# Designing a minibinder for the bacterial ribonuclease P protein component

The target is the protein component of bacterial ribonuclease P.

Target sequence: MSDFQINTHKISSLKKRAGFLRVQKEGKKWISKSFILQICPNDNEGQRFGLVVTKRLYKLAVDRNRVKRRLREAISEILPSKALNNYDYVFIARRDTISKPYKDLQKDMLWCLGKLEAIERVDDIT

Starting minibinder: MEKYEKIIEKFEKELKNGDEKYFEKFEDYIEELIDKAESKEEQEFFNRAYQRLKKLYMKYLKQ

Modelled complex:
């Protein structure tokens, strides 16, 4: 039985500090006004994402959680369907991340992914 | 854009092997310029400058 399936990847979170440090040291980086995106290939571990929202930038926990929620929503919408598999993606909040319209988070995410050459080609997938 | 090219060239000329603090100063400067940028073209220019200096910095570290 043939289904029309959207080609999406499973995505999980980066949990260990060592993973964040590896991406920082070995990966590529692109800076947008909404956030900084770092990427690094991993060893066939699927898509993994990490969020860096520091207390220095966002003193209130409610603000950090809001930034994380908005970033997670955009990540879940874009990375599984559009971004390369087997990469780690670390999103670093900037001072203005909390105030960016959600559409700007999405646009900046696609822009960063494109410039980092992390957009998956549909023909290459199938 | 012309006014920023001279400042970026100064960072390129002054960057020395192992000077992590100077490279971090450049990173902070680039992030500030991207915040102030008025177009995607400007933001891309600053990102490309970052990439160029990072390649130079990494080349020095491998020596």

All structures and outcomes here are computed, not measured, so real binding may differ.

Trial 1. What do E31Y and E32D in the binder's second helix do alongside K40R in its third? Prediction: binding is stronger, and this design becomes the incumbent. Like the glutamate before it, binder Tyr31 hydrogen-bonds through its backbone to target Arg94, but it also bonds to target Lys29 and rests against Ile31 and Ile36. Binder Arg40 preserves the lysine's salt bridge to target Asp108 and contact with Trp111. Position 32 stays uninvolved, and binder Gln43 loses touch with target Lys33. The tyrosine's added contacts may help, but no mutation is tested alone.

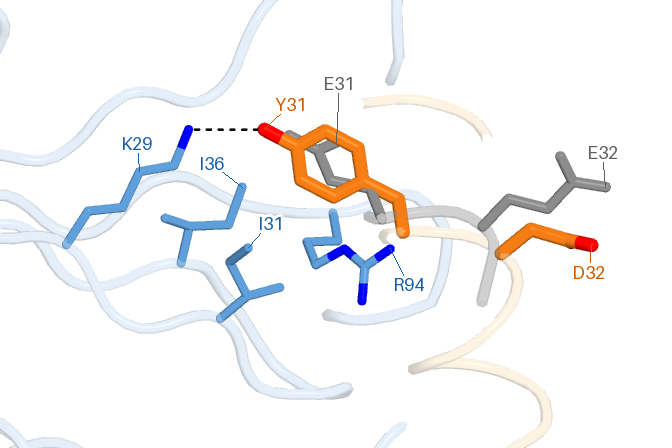
E31Y and E32D with target Lys29, Ile31, Ile36 and Arg94, showing old side chains in gray, new ones in orange and target residues in blue. Only one of the repeated predictions is pictured each time, with dashes for its possible hydrogen bonds; the text goes by what most predictions agree on, which may be fewer bonds.

Trial 2. How does I34R, in the second helix, fare? Prediction: the modelled interface deteriorates sharply, and the binder cannot be placed reliably. Binder Ile34 lies against target Ile31. A long, charged arginine probably suits that hydrophobic spot poorly, especially with target Lys33 and Arg94 nearby.

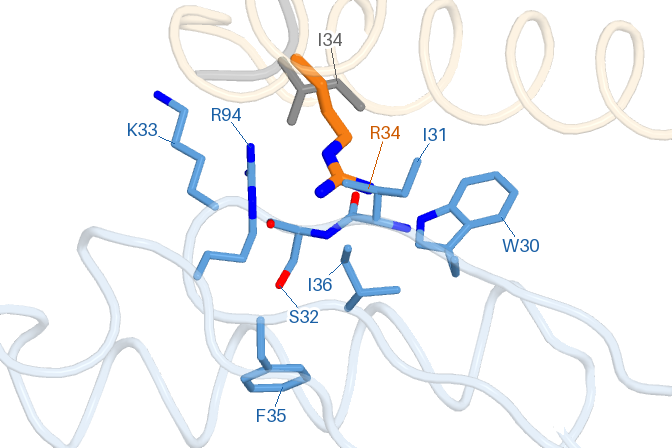
I34R laid onto the incumbent's pose, with target Trp30, Ile31, Ser32, Lys33, Ile36 and Arg94 among the residues drawn.

Trial 3. What follows from D35W, one residue along? Prediction: binding is weaker. Binder Asp35 forms a salt bridge with target Arg94 and a backbone hydrogen bond to Lys33. Tryptophan gives these up to touch and hydrogen-bond to target Asp96, and binder Tyr31 loses its backbone bond to Arg94. The new contacts apparently cannot replace an acid paired with that arginine.

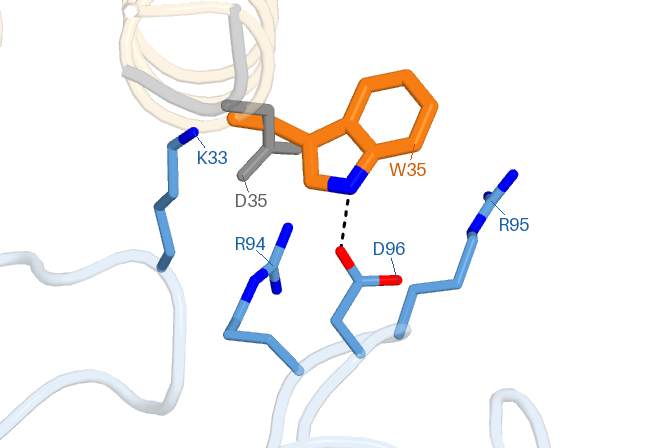
D35W with target Lys33, Arg94, Arg95 and Asp96.

Trial 4. What if I34V shortens the side chain at position 34? Prediction: binding is about the same, so the incumbent keeps Ile34. Valine maintains the contact with target Ile31 and also meets Ser32. Either compact, branched hydrophobic residue seems to fit here.

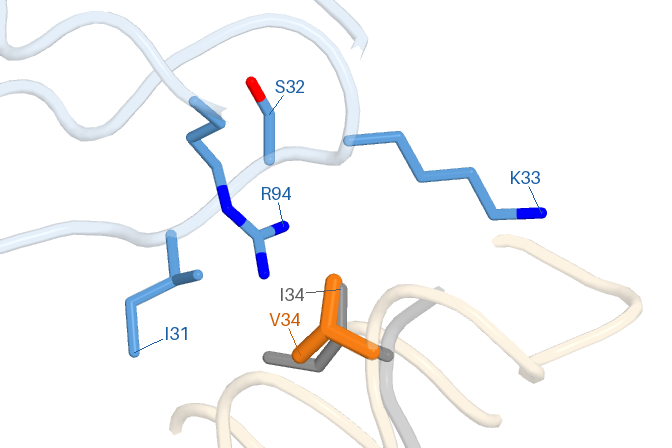
I34V with target Ile31, Ser32, Lys33 and Arg94.

Trial 5. Does it matter if N47Q lengthens an amide in the third helix? Prediction: binding is much weaker, with no trustworthy arrangement of the complex. Binder Asn47 nestles against target Trp30 and Ile31 and hydrogen-bonds to the backbone of Ile31. A strand's backbone has little freedom to adjust, so an extra methylene may push the amide out of position.

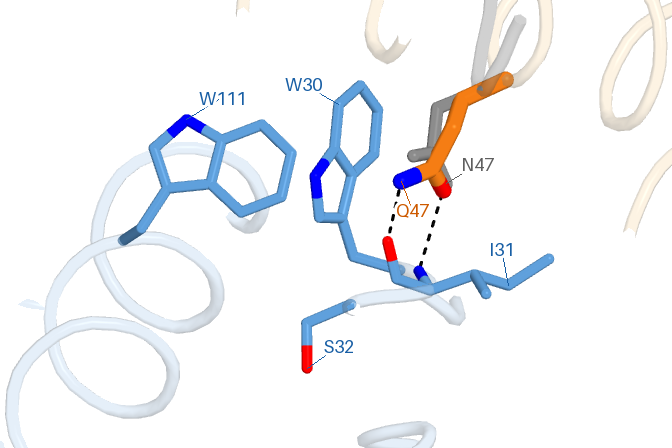
N47Q with target Trp30, Ile31, Ser32 and Trp111.

Trial 6. How do R40Q, Q43K and K54N, all in the third helix, work together? Prediction: the modelled interface deteriorates greatly. Binder Gln40 and Lys43 still lie against target Trp111, but the salt bridge from position 40 to Asp108 is gone. Binder position 54 loses its faint contact with target Gln24, and Tyr31 its hydrogen bond to target Lys29. The missing charge pair is a plausible cause, though the mutations cannot be separated.

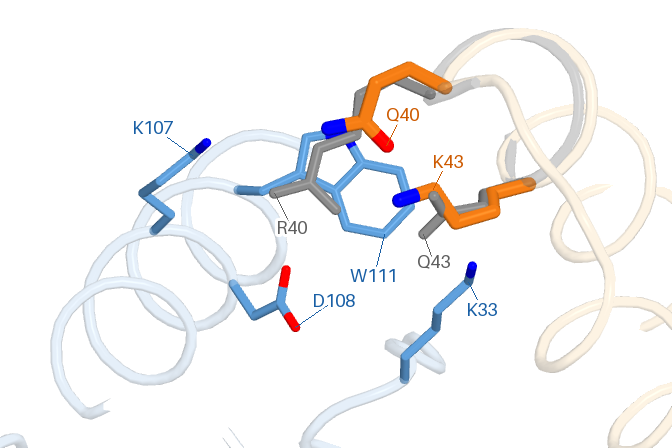
R40Q and Q43K with target Lys33, Lys107, Asp108 and Trp111.

Trial 7. What comes of combining Y31L, A37E and E44P? Prediction: binding is far weaker, and the binder's placement becomes uncertain. Leucine lacks the hydroxyl that binder Tyr31 offers target Lys29. Glutamate enlarges binder Ala37, a loop residue whose backbone bonds to target Lys33. Proline can disrupt the third helix and removes the side chain of binder Glu44, which touches target Trp30 and pairs with Lys115. Any of these could contribute.

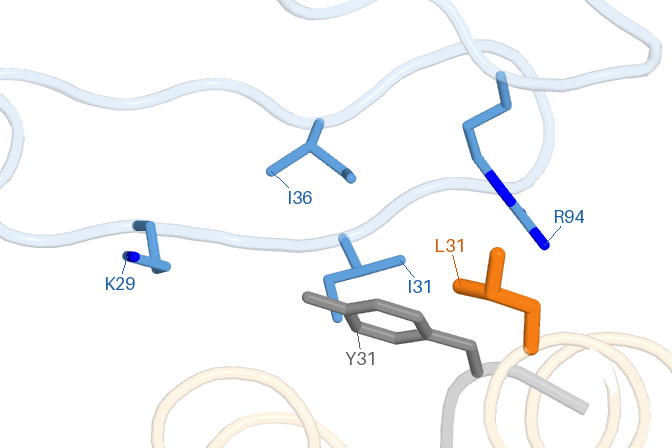
Y31L with target Lys29, Ile31, Ile36 and Arg94.

Trial 8. And Y31V on its own? Prediction: the modelled interface deteriorates markedly. Valine only grazes target Ile31 and Arg94, losing the tyrosine's hydrogen bonds and its contact with Ile36. It is probably too short to fill the site, and a new contact between binder Gln51 and target Trp30 does not compensate.

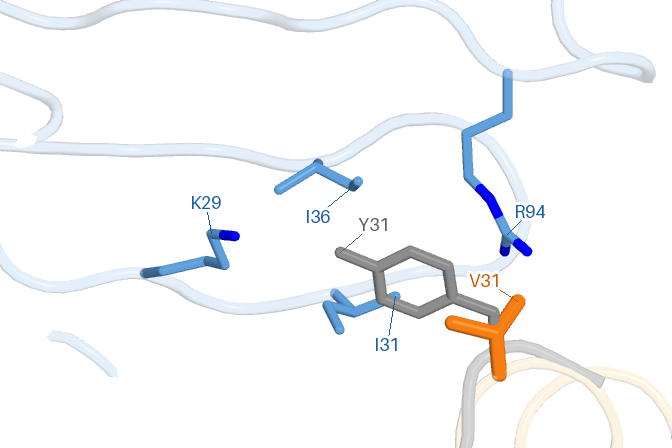
Y31V with target Lys29, Ile31, Ile36 and Arg94.

Trial 9. Where do Y31E, I34V and R48K leave the design? Prediction: binding is essentially unchanged, and the incumbent stays. Binder Glu31 now forms a salt bridge with target Lys29 while keeping the contacts with Ile31 and Ile36 and the backbone bond to Arg94. Binder Val34 behaves as in trial 4. Binder Lys48 only brushes target Trp30, but no longer holds a positive charge near Lys115 as the arginine does. Binder Tyr50 loses its links to target Lys29 and Ile31. Gains and losses may cancel, but position 31 evidently need not be aromatic.

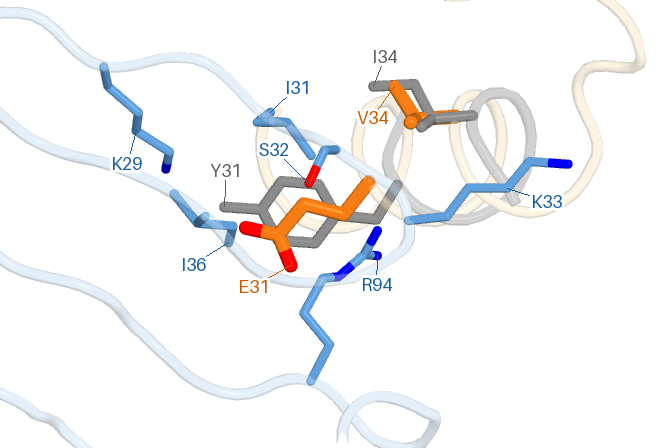
Y31E and I34V with target Lys29, Ile31, Ser32, Lys33, Ile36 and Arg94.

Trial 10. What is the effect of a larger ring, with Y31W? Prediction: binding is much weaker, and no dependable binding mode emerges. The indole may be too bulky for the space the tyrosine occupies beside target Ile31 and Ile36, and it cannot present a polar tip to Lys29 in the same way.

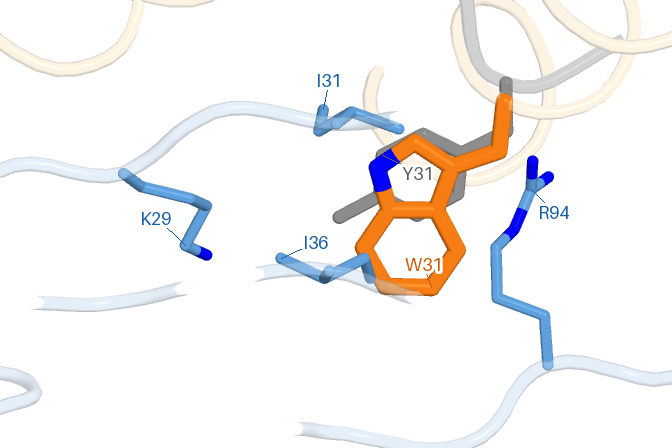
Y31W with target Lys29, Ile31, Ile36 and Arg94.

Trial 11. What happens when Y31F removes just the hydroxyl? Prediction: the modelled interface deteriorates. Phenylalanine still rests on target Ile31 and Ile36, but the hydrogen bond to Lys29 and the backbone bond to Arg94 disappear. Hydrophobic contact alone seems insufficient at this partly polar site.

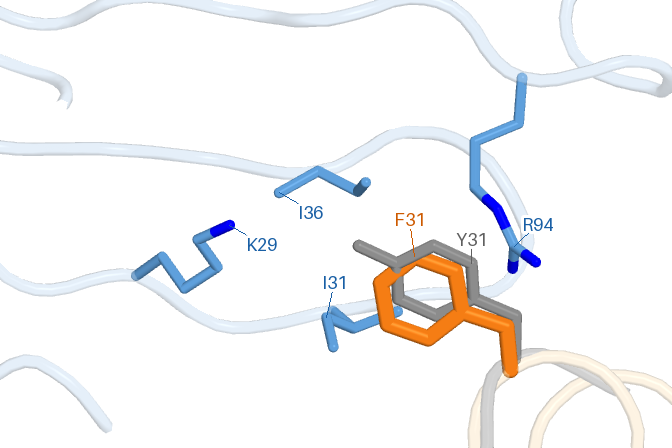
Y31F with target Lys29, Ile31, Ile36 and Arg94.

Trial 12. How does the binder respond to I34Y, R40Q and Q51M? Prediction: binding is far weaker, and the complex has no well-defined arrangement. Tyrosine adds bulk where binder Ile34 meets target Ile31, and glutamine cannot form Arg40's salt bridge to target Asp108. Methionine lacks the amide with which binder Gln51 bonds to the backbone of target Lys29. The share of each mutation is unknown.

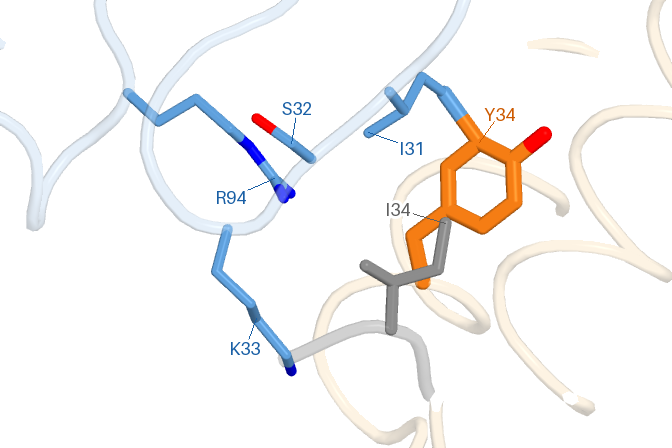
I34Y with target Ile31, Ser32, Lys33 and Arg94.

Trial 13. What does an acid do at position 47, with N47E? Prediction: the modelled interface deteriorates severely, leaving the binder's position unresolved. Glutamate is longer than asparagine, cannot donate a side-chain hydrogen bond, and would put a charge against target Trp30 and Ile31. Since neutral glutamine fares similarly, length may matter even apart from charge.

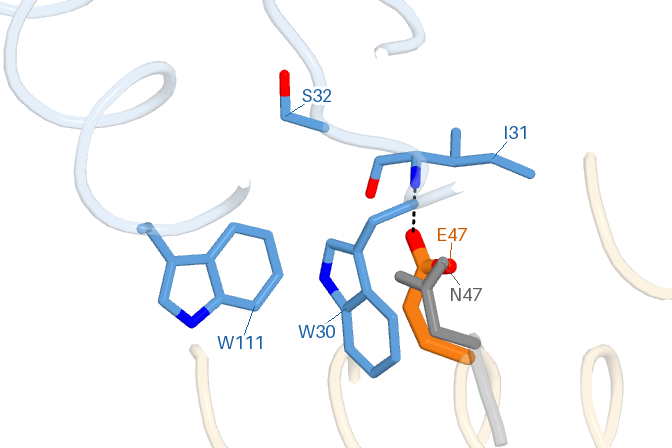
N47E with target Trp30, Ile31, Ser32 and Trp111.

Trial 14. How does E27W, in the second helix, play out? Prediction: binding is much weaker. Binder Glu27 makes only a glancing contact with target Lys29 in the incumbent, and tryptophan makes no lasting contact at all. So small a change does not explain the drop, although losing a negative charge near that lysine may contribute.

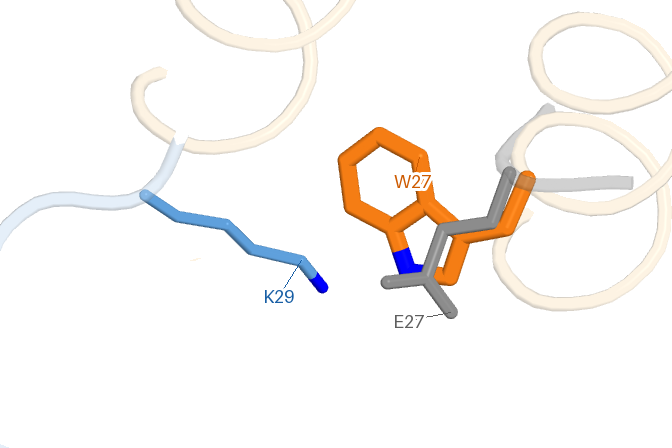
E27W with target Lys29.

Trial 15. What about an amide at position 31, with Y31Q? Prediction: binding stays roughly level, and the incumbent retains Tyr31. Glutamine lies against target Ile31 and Arg94 and keeps the backbone bond to Arg94, without bonding to Lys29. The Lys29 bond therefore looks dispensable. What the tolerated residues here share is a reasonably long side chain with a polar end, plus that backbone bond.

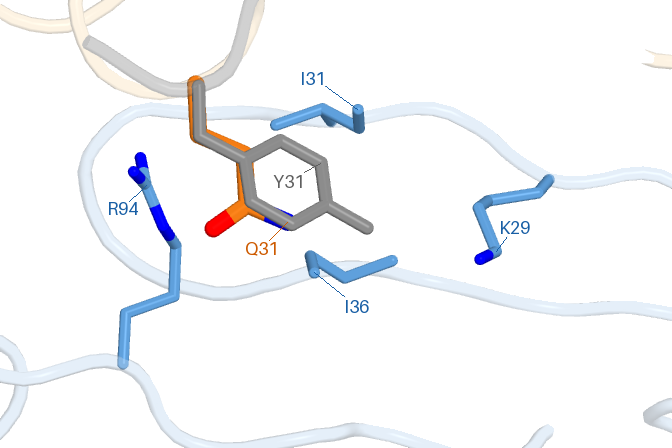
Y31Q with target Lys29, Ile31, Ile36 and Arg94.

Trial 16. What results from Q43F, E44L and R48K in the third helix? Prediction: the modelled interface deteriorates drastically, and the binder finds no convincing position. Phenylalanine adds bulk where binder Gln43 meets target Trp111, and leucine cannot make Glu44's salt bridge to target Lys115. R48K, beside target Trp30, is tolerated within trial 9, so suspicion falls on the other mutations without singling either out.

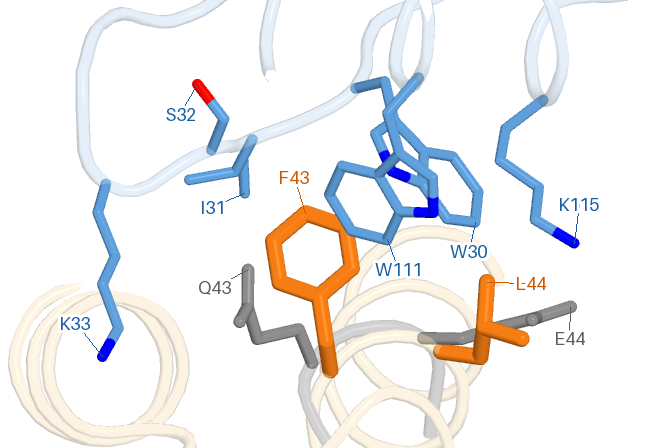
E44L and Q43F laid onto the incumbent's pose, with target Trp30, Ile31, Ser32, Lys33, Trp111 and Lys115.

Trial 17. What changes with K54R, farther along the third helix? Prediction: binding is stronger, and this design becomes the incumbent. Binder Lys54 scarcely reaches target Gln24, whereas arginine hydrogen-bonds to its backbone. The charge is the same, so the gain probably comes from the guanidinium group's longer reach and additional donors.

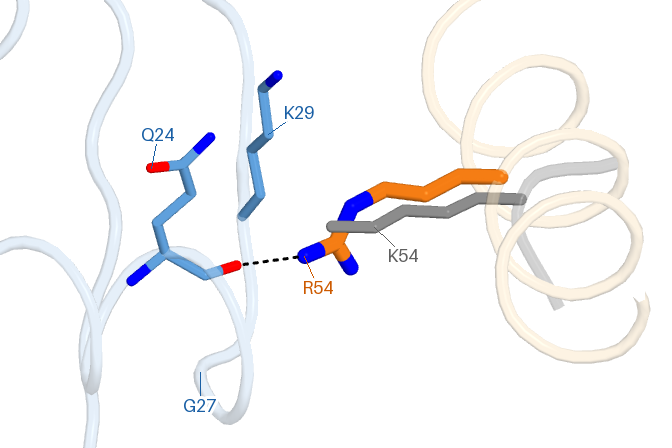
K54R with target Gln24, Gly27 and Lys29.

The best design overall carries E31Y, E32D, K40R and K54R. Its interface is modelled with confidence, and its predicted binding is much stronger than that of the starting design.

Final sequence: MEKYEKIIEKFEKELKNGDEKYFEKFEDYIYDLIDKAESREEQEFFNRAYQRLRKLYMKYLKQ

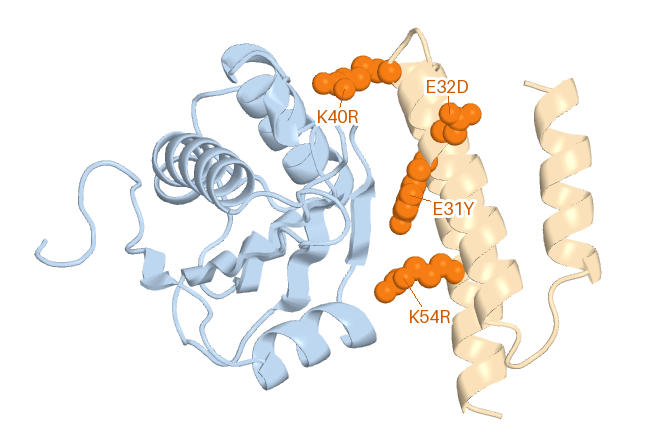
The whole final complex, with the target in pale blue, the binder in pale orange and the side chains that differ from the start as orange spheres.

The predictions favor a binder that fits closely along the target strand from Lys29 to Ile31. Binder position 47 suits asparagine, whose short amide bonds to that strand's backbone, and position 34 suits isoleucine or valine against target Ile31. Position 31 needs reach and a polar end: tyrosine, glutamine or, in the combination tested, glutamate. Binder Tyr50 and Gln51 add hydrogen bonds to target Lys29, though neither is varied alone.

Around this core, the predictions favor complementary charges: binder Glu27 facing target Lys29, Asp35 facing Arg94, Glu44 facing Lys115 and Arg40 facing Asp108. The evidence for Glu44 and Arg40 comes only from combined mutations. Binder Arg40 and Gln43 also cover target Trp111, Glu44 and Arg48 cover Trp30, and arginine at position 54 reaches the backbone of target Gln24.

The changes to avoid, by these predictions, are longer side chains at binder position 47, arginine at 34, valine, phenylalanine or tryptophan at 31, and tryptophan in place of the acids at 27 and 35.